A phenylalanine on a helix of Flavobacteriaceae shikimate kinase lies at the center of the site this 69-residue minibinder covers. The structures and changes in binding described here are a computational model's predictions, not experimental observations.

Target: MKIFLLGYMGSGKSTVGRLLAEQLSFEFLDLDQAIELQENIPVSTIFQKKGELYFRKQERKLLEWIIAKDKAVISLGGGTPCYGDNLDLIKDAKDSKTVYLKMSVQQLTDRLEKEKEQRPLISHLDKKEELEEFIRKHLFERGFYYSQSELIINCDNKKPQEIVDEIVAGL

Starting binder: SLEELLRELEEKLREFFANGPNLEKFRELTREFERRVGRRGFKEIYAYLQEIFDELMRPYRRRKGRPVQ

Modelled complex:
């Protein structure tokens, strides 16, 4: 079994993913972190210096390797399931489970306001209201991808272990 | 008026789901929604359209438990 965690940036995919993998005695993989390890530079620098097409090519190569794994929890980048036919590849993989960690626009805004300098897509949005509107529009579009997940967990006001328990109950 | 806009956007969303939804068509629809709201901002339509979207997306997922709370 392979468990893919989908969700917007700031939804806690890697924190939840590590706990879930530990509880299942599965391997944990953060896809963006794995790409950073291969490239020896941050994802933001890859986008800036090498471009999105290069990043998505490396991302796809790693995804094709991941779908052959077993007993793994994979935290996807926020845009990973939204690019090309990546979502089809993930859902068609043998014994794959997809889990959307859903969080409200308001809670995502609150989390990302504290982290926006580290995230190129939102680092230029100075006002909280501008950030919230960007997230609202962006999440509405990406929601079409995430909402195709087999399991959808509402993460608002929940601790990571509570979310893990809900995932395990829905498997 | 905002009410007329919401009805028009809801109709477009229902047509999208009725006519073979796919990722590219949804991107185009989202851009149209953004153009139609203009200076009002997406906040004026989000809560309403999100409810309709969630209703219409149910057939595209496997059965599962809802979040408890």
């Amino acid at each position: 079994m392979k468990i893919f965690l989908l969700g917007y940036m700031g939804s806690g995919k890697s924190t939840v993913g590590r706990l879930l993998a530990e509880q299942l005695s599965f391997e944990f993989l953060d896809l963006d972190q794995a790409i950073e390890l291969q490239e020896n530079i941050p994802v933001s620098t890859i986008f800036q210096k090498k471009g999105e097409l290069y990043f998505r090519k490396q991302e796809r190569k790693l995804l094709e390797w991941i779908i052959a794994k077993d007993k793994a929890v994979i935290s996807l980048g926020g845009g990973t399931p939204c690019y090309g036919d990546n979502l089809d590849l993930i859902k068609d993989a043998k014994d794959s489970k997809t889990v959307y960690l859903k969080m409200s626009v308001q809670q995502l805004t609150d989390r990302l306001e504290k982290e926006k300098e580290q995230r190129p897509l939102i680092s230029h949005l100075d006002k909280k209201e501008e950030l919230e509107e960007f997230i609202r529009k962006h999440l509405f579009e990406r929601g079409f991808y995430y909402s195709q997940s087999e399991l959808i967990i509402n993460c608002d006001n929940k601790k990571p272990q509570e979310i893990v328990d809900e995932i395990v109950a829905g498997l | 008026s905002l009410e007329e806009l919401l009805r028009e956007l809801e109709e477009k969303l229902r047509e999208f789901f009725a006519n073979g939804p796919n990722l590219e068509k949804f991107r185009e629809l989202t851009r149209e929604f953004e153009r139609r709201v203009g200076r009002r901002g997406f906040k004026e339509i989000y809560a309403y359209l999100q409810e309709i979207f969630d209703e219409l997306m149910r057939p595209y997922r496997r059965r599962k438990g809802r979040p408890v709370q």

That residue is the target's Phe144, flanked by Phe140 and Tyr145, with charged side chains nearby. Each step makes replacements in the binder and is compared with the baseline, the best design so far. Replacements carry forward only when they improve on it.

## Step 1: F16L + E34D

Binder Phe16, in helix 1, rests against target Phe144, while Glu34, in helix 2, forms a salt bridge with target Lys137. What does F16L + E34D do?

The variant ranks about level with the baseline, which stays. Leu16 has no lasting target contact, but the shorter Asp34 keeps the bridge. A new bridge from binder Arg39 to target Glu133 may help offset the losses.

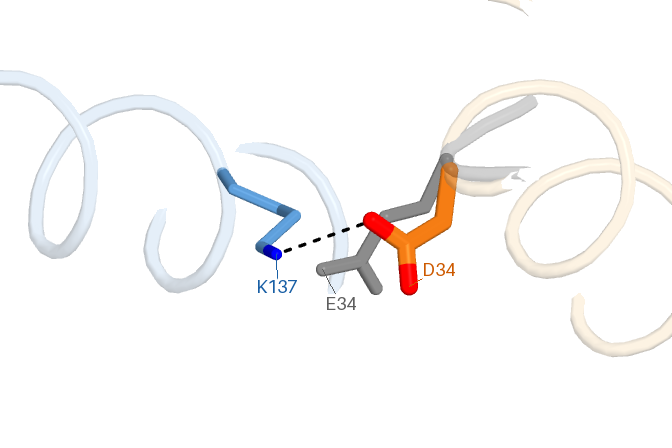
E34D beside target Lys137, with the old side chain gray, the new one orange and the target blue. These views use one predicted model apiece and draw its polar contacts as dashes; the description keeps to bonds found in a majority of the models.

## Step 2: L23Y + F26W

In helix 2, binder Leu23 touches target Tyr145, and Phe26 lies against target Phe140, Glu141 and Phe144. How does L23Y + F26W fare?

It ranks far better and becomes the baseline. Tyr23 contacts target Phe144 and Tyr145 and hydrogen-bonds to Asp88. Trp26 keeps the old ring's partners and adds a hydrogen bond to the target's Glu141 backbone, which a phenylalanine side chain cannot make. Either replacement could account for the gain.

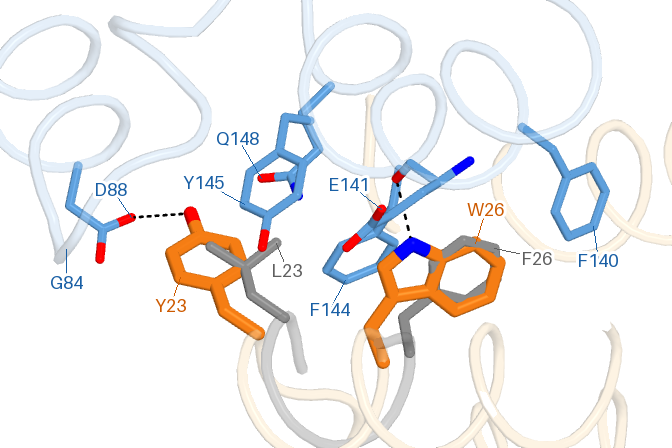
L23Y + F26W among target Asp88, Phe140, Glu141, Phe144 and Tyr145.

## Step 3: L49G

Binder Leu49, in helix 3, leans on target Phe140. What follows from L49G?

The design scores far below the baseline, and the model cannot place it reliably. Glycine removes a hydrophobic side chain and favors helices poorly, so both the contact and the fold may suffer.

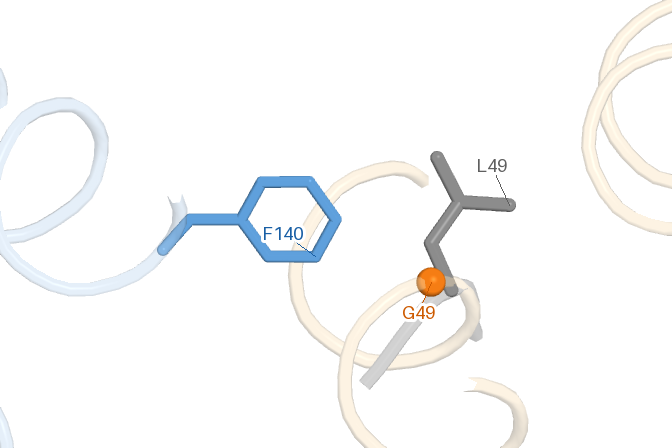
L49G next to target Phe140.

## Step 4: R27V

In the baseline, Arg27 of helix 2 hydrogen-bonds to target Tyr145. Where does R27V rank?

It ranks worse. Val27 touches target Glu141 instead, the binder shifts, and its Phe33 leaves target Phe140. The lost hydrogen bond probably helps position the helix.

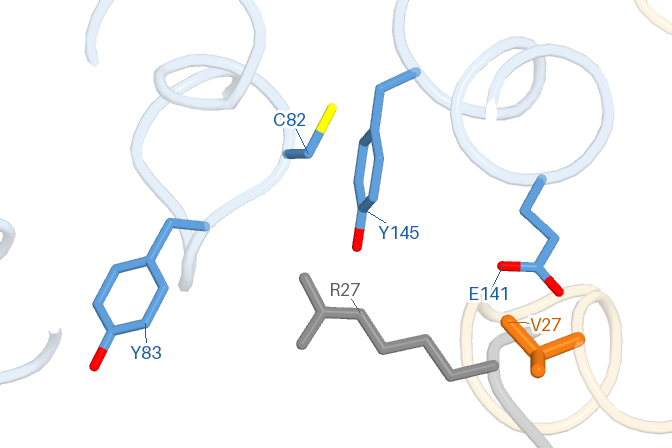
R27V with target Glu141 and Tyr145.

## Step 5: R27M

What if R27M exchanges the same arginine, bonded to target Tyr145, for a long, flexible methionine?

By the model, binding becomes far less likely. Met27 meets target Glu141, and the binder's backbone hydrogen bonds to target Glu133 disappear. Length alone seems insufficient, since methionine, like valine, lacks arginine's polar tip.

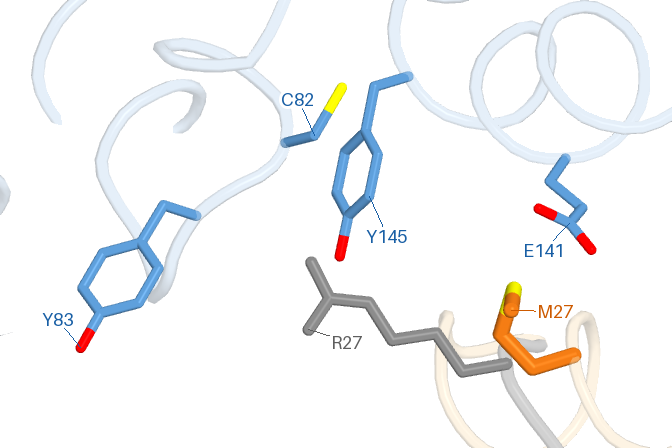
R27M with target Glu141 and Tyr145.

## Step 6: M57L + K64N

In helix 3, Met57 spans target Phe144, Ser147 and Gln148, while binder Lys64 has no consistent partner. How does M57L + K64N compare?

It scores below the baseline. Leu57 retains only Phe144, and Asn64 grazes target Glu150. Leucine's shorter reach is a plausible cause, though it is not tested alone.

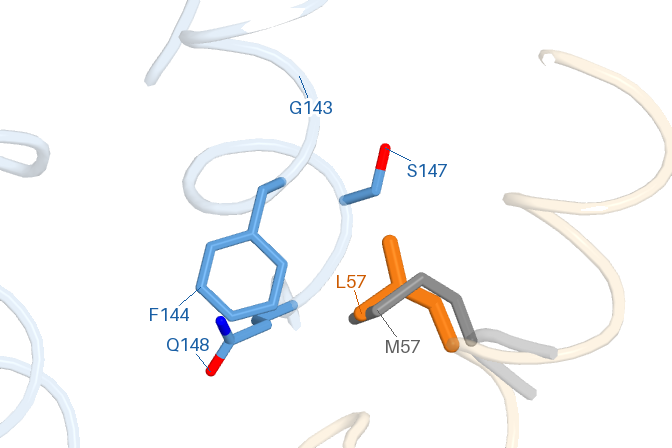
M57L near target Phe144, Ser147 and Gln148.

## Step 7: N22L + R27V

Asn22, in a binder loop, brushes target Phe144, and Arg27 bonds to target Tyr145. What comes of N22L + R27V?

The pair ranks far worse, with no dependable placement on the target. R27V alone is already unfavorable, and losing asparagine may also disturb the loop.

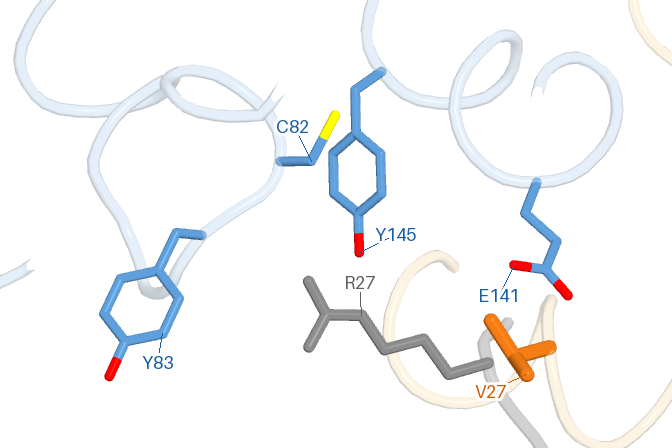
R27V, from this pair, near target Glu141 and Tyr145.

## Step 8: F17D + G41L

Binder Phe17, in helix 1, just reaches target Phe144, and loop residue Gly41 skims target Glu133. What is the effect of F17D + G41L?

This variant is far less likely to bind, by the model, and its position is uncertain. Such light contacts hardly explain that. A charge among hydrophobic residues, or a side chain in a tight turn, might upset the binder's fold.

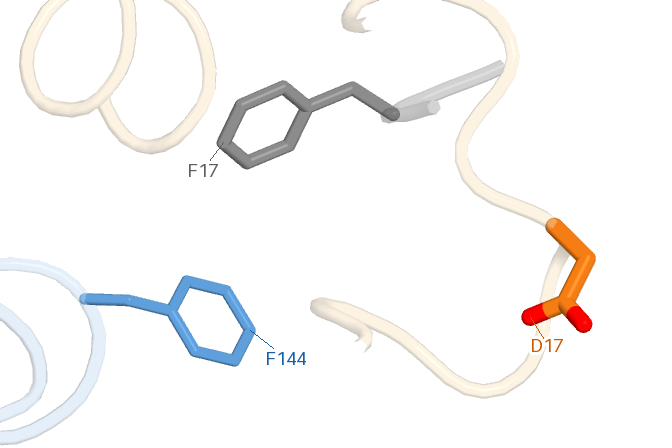
F17D beside target Phe144, with the variant laid onto the baseline's pose.

## Step 9: F42Y + Y46R

Early in helix 3, Phe42 contacts target Arg136, Lys137 and Phe140, and its backbone bonds to Glu133. Binder Tyr46 lies against target Val105, Arg136 and Phe140. How does F42Y + Y46R rank?

It ranks far worse, and no trustworthy complex emerges. Arg46 would bring positive charge toward target Arg136, although the added hydroxyl at position 42 could also contribute.

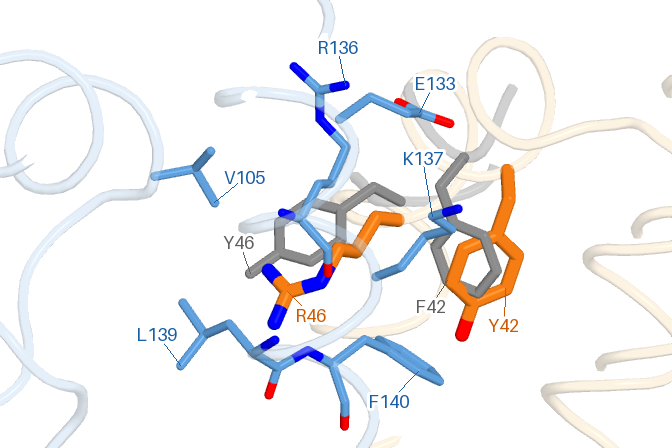
F42Y + Y46R overlaid on the baseline's pose, near target Glu133, Arg136, Lys137 and Phe140.

## Step 10: F16Y + Y46L

Binder Phe16 touches target Phe144, and Tyr46 covers target Val105, Arg136 and Phe140. What happens with F16Y + Y46L?

The result scores far below the baseline, without a settled binding position. Leucine may be too small to stand in for the tyrosine ring, but this step cannot separate the replacements.

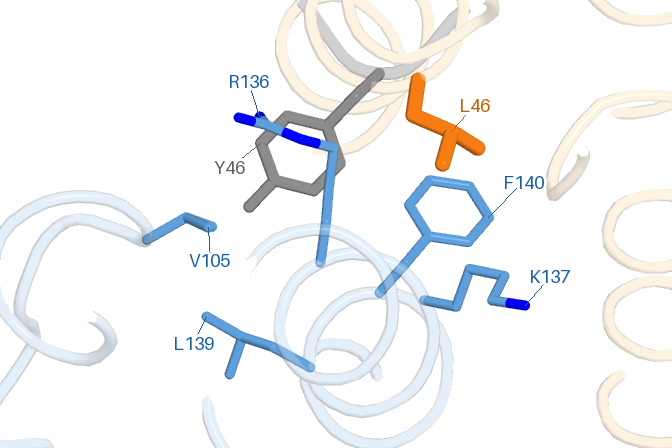
Y46L among target Val105, Arg136 and Phe140.

## Step 11: D54E

Asp54, in helix 3, forms a salt bridge with target Lys102. Does D54E move the ranking?

The ranking hardly moves, so Asp54 stays. Glu54 makes the same bridge, presumably because the flexible lysine accommodates either length.

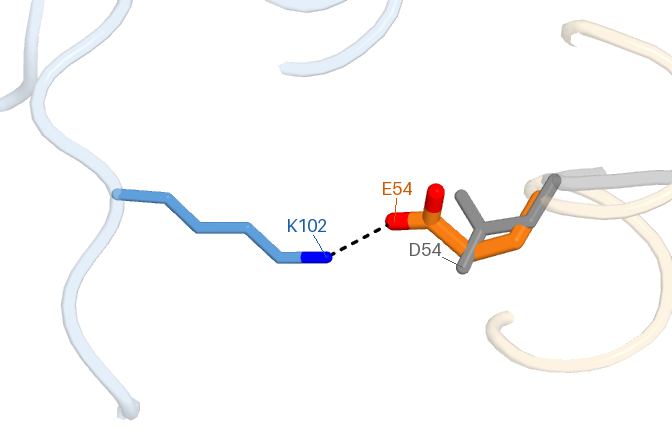
D54E facing target Lys102.

## Step 12: F42R + Y46Q

Binder Phe42 and Tyr46 both lie against target Arg136 and Phe140. What does the model make of F42R + Y46Q?

It rates binding as far less likely and finds no convincing arrangement. Removing both rings probably strips hydrophobic cover from Phe140, and Arg42 may be repelled by target Arg136 and Lys137.

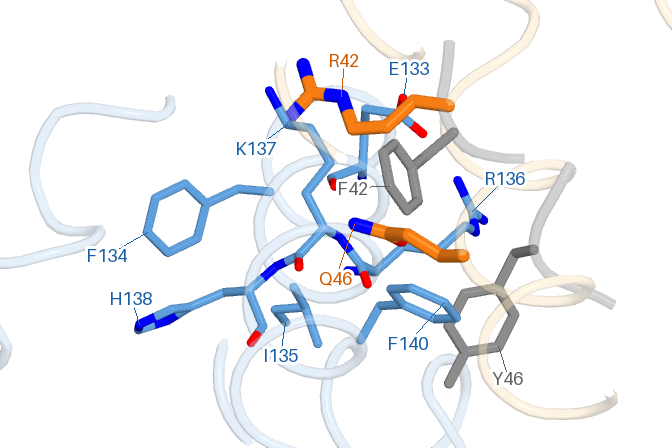
F42R + Y46Q superimposed on the baseline's pose, with target Arg136, Lys137 and Phe140.

## Step 13: F42T + K43R

Binder Phe42 and Lys43 both touch target Arg136 and bond through their backbones to target Glu133. Where does F42T + K43R land?

It scores above the baseline and takes its place. Thr42 hydrogen-bonds to target Glu133 and touches Lys137, while Arg43 forms a salt bridge with target Glu132. Together these polar partners seem to suit the acidic patch, outweighing lost bridges to target Lys137 and Lys102. Position 42 evidently need not be aromatic.

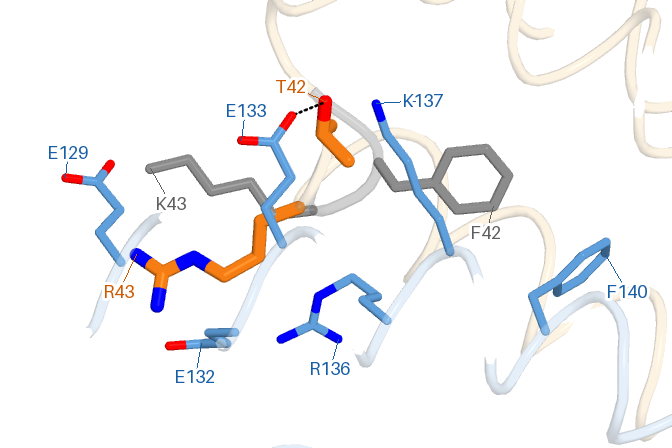
F42T + K43R with target Glu132, Glu133, Arg136 and Lys137.

## Step 14: P21W + N22M

In the loop before helix 2, Pro21 sits against target Phe144, which binder Asn22 only brushes. How does P21W + N22M turn out?

It ranks far worse. Trp21 reaches target Phe144 and Gln148, but Met22 finds no regular partner, the binder shifts, and Arg43 loses its bridge to target Glu132. Proline and asparagine may give the loop a shape that bulkier residues cannot hold.

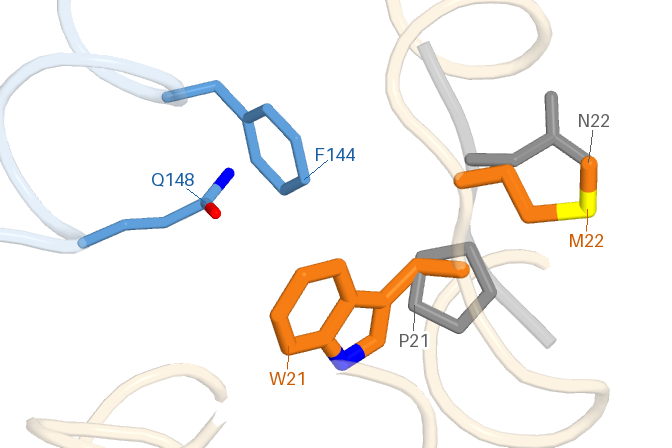
P21W + N22M near target Phe144 and Gln148.

## Step 15: F16Y + K64H

Binder Phe16 contacts target Phe144, and Lys64 now grazes target Lys91 and Glu150. What does F16Y + K64H bring?

The two designs score about alike, and the baseline stands. Tyr16 keeps the Phe144 contact, while His64 only skims Lys91. This tolerance of Tyr16 points to Y46L as the likelier problem in step 10.

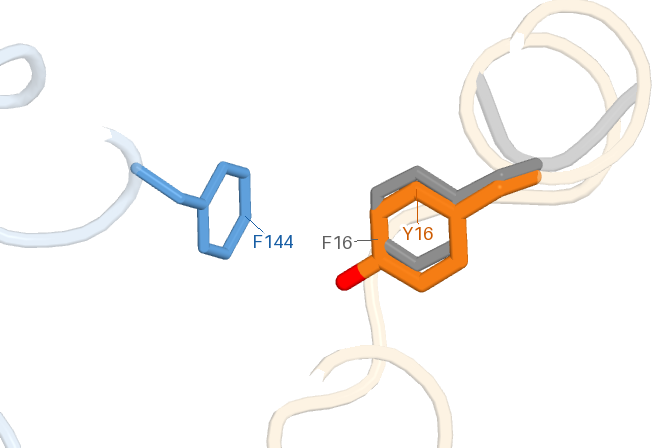
F16Y against target Phe144.

## Step 16: Y23L

Binder Tyr23 touches target Asp85, Asp88, Phe144 and Tyr145, with a hydrogen bond to Asp88. What happens when Y23L restores the starting residue?

The design ranks better and becomes the baseline. Leu23 nestles against target Leu87, Phe144 and Tyr145, and binder Glu34 regains its bridge to target Lys137. Hydrophobic fit seems to matter more here than the hydrogen bond. This suggests Trp26 drives the gain in step 2, although positions 42 and 43 now differ.

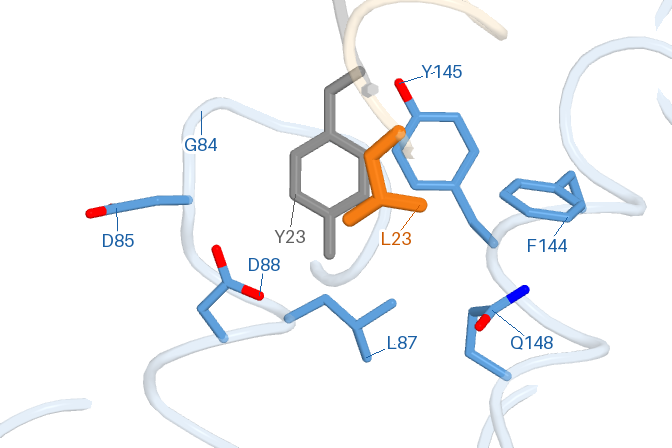
Y23L among target Leu87, Asp88, Phe144 and Tyr145.

## What this target wants

The best design overall carries F26W + F42T + K43R. It ranks far better than the start, and its interface is predicted with confidence.

Final binder: SLEELLRELEEKLREFFANGPNLEKWRELTREFERRVGRRGTREIYAYLQEIFDELMRPYRRRKGRPVQ

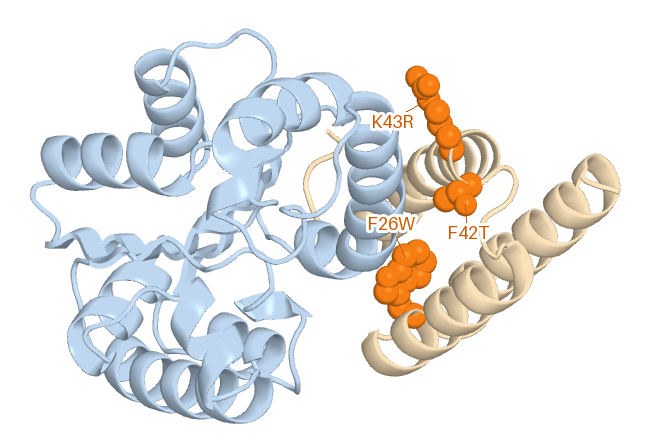
The final complex, with the target pale blue, the binder pale orange and side chains that differ from the start as orange spheres.

The predictions favor hydrophobic cover over target Phe140 and Phe144. Binder Phe33, Tyr46 and Leu49 meet the first ring, Phe16, Phe17, Leu23 and Met57 meet the second, and Trp26 and Phe53 span both. Tryptophan appears to suit position 26 by combining a broad ring with a hydrogen bond to the target backbone, while position 23 prefers leucine to tyrosine.

At the edges, the model favors polar partners: Arg27 for target Tyr145, and Thr42 together with Arg43 for target Glu133 and Glu132. It tolerates the modest changes tried at binder positions 16, 34, 54 and 64.

The predictions argue against glycine at position 49 and nonpolar residues at 27. Less certainly, because these replacements come only in pairs, they also discourage removing the Tyr46 ring, shortening Met57, putting a charge at 17, or adding bulk at loop positions 21, 22 and 41.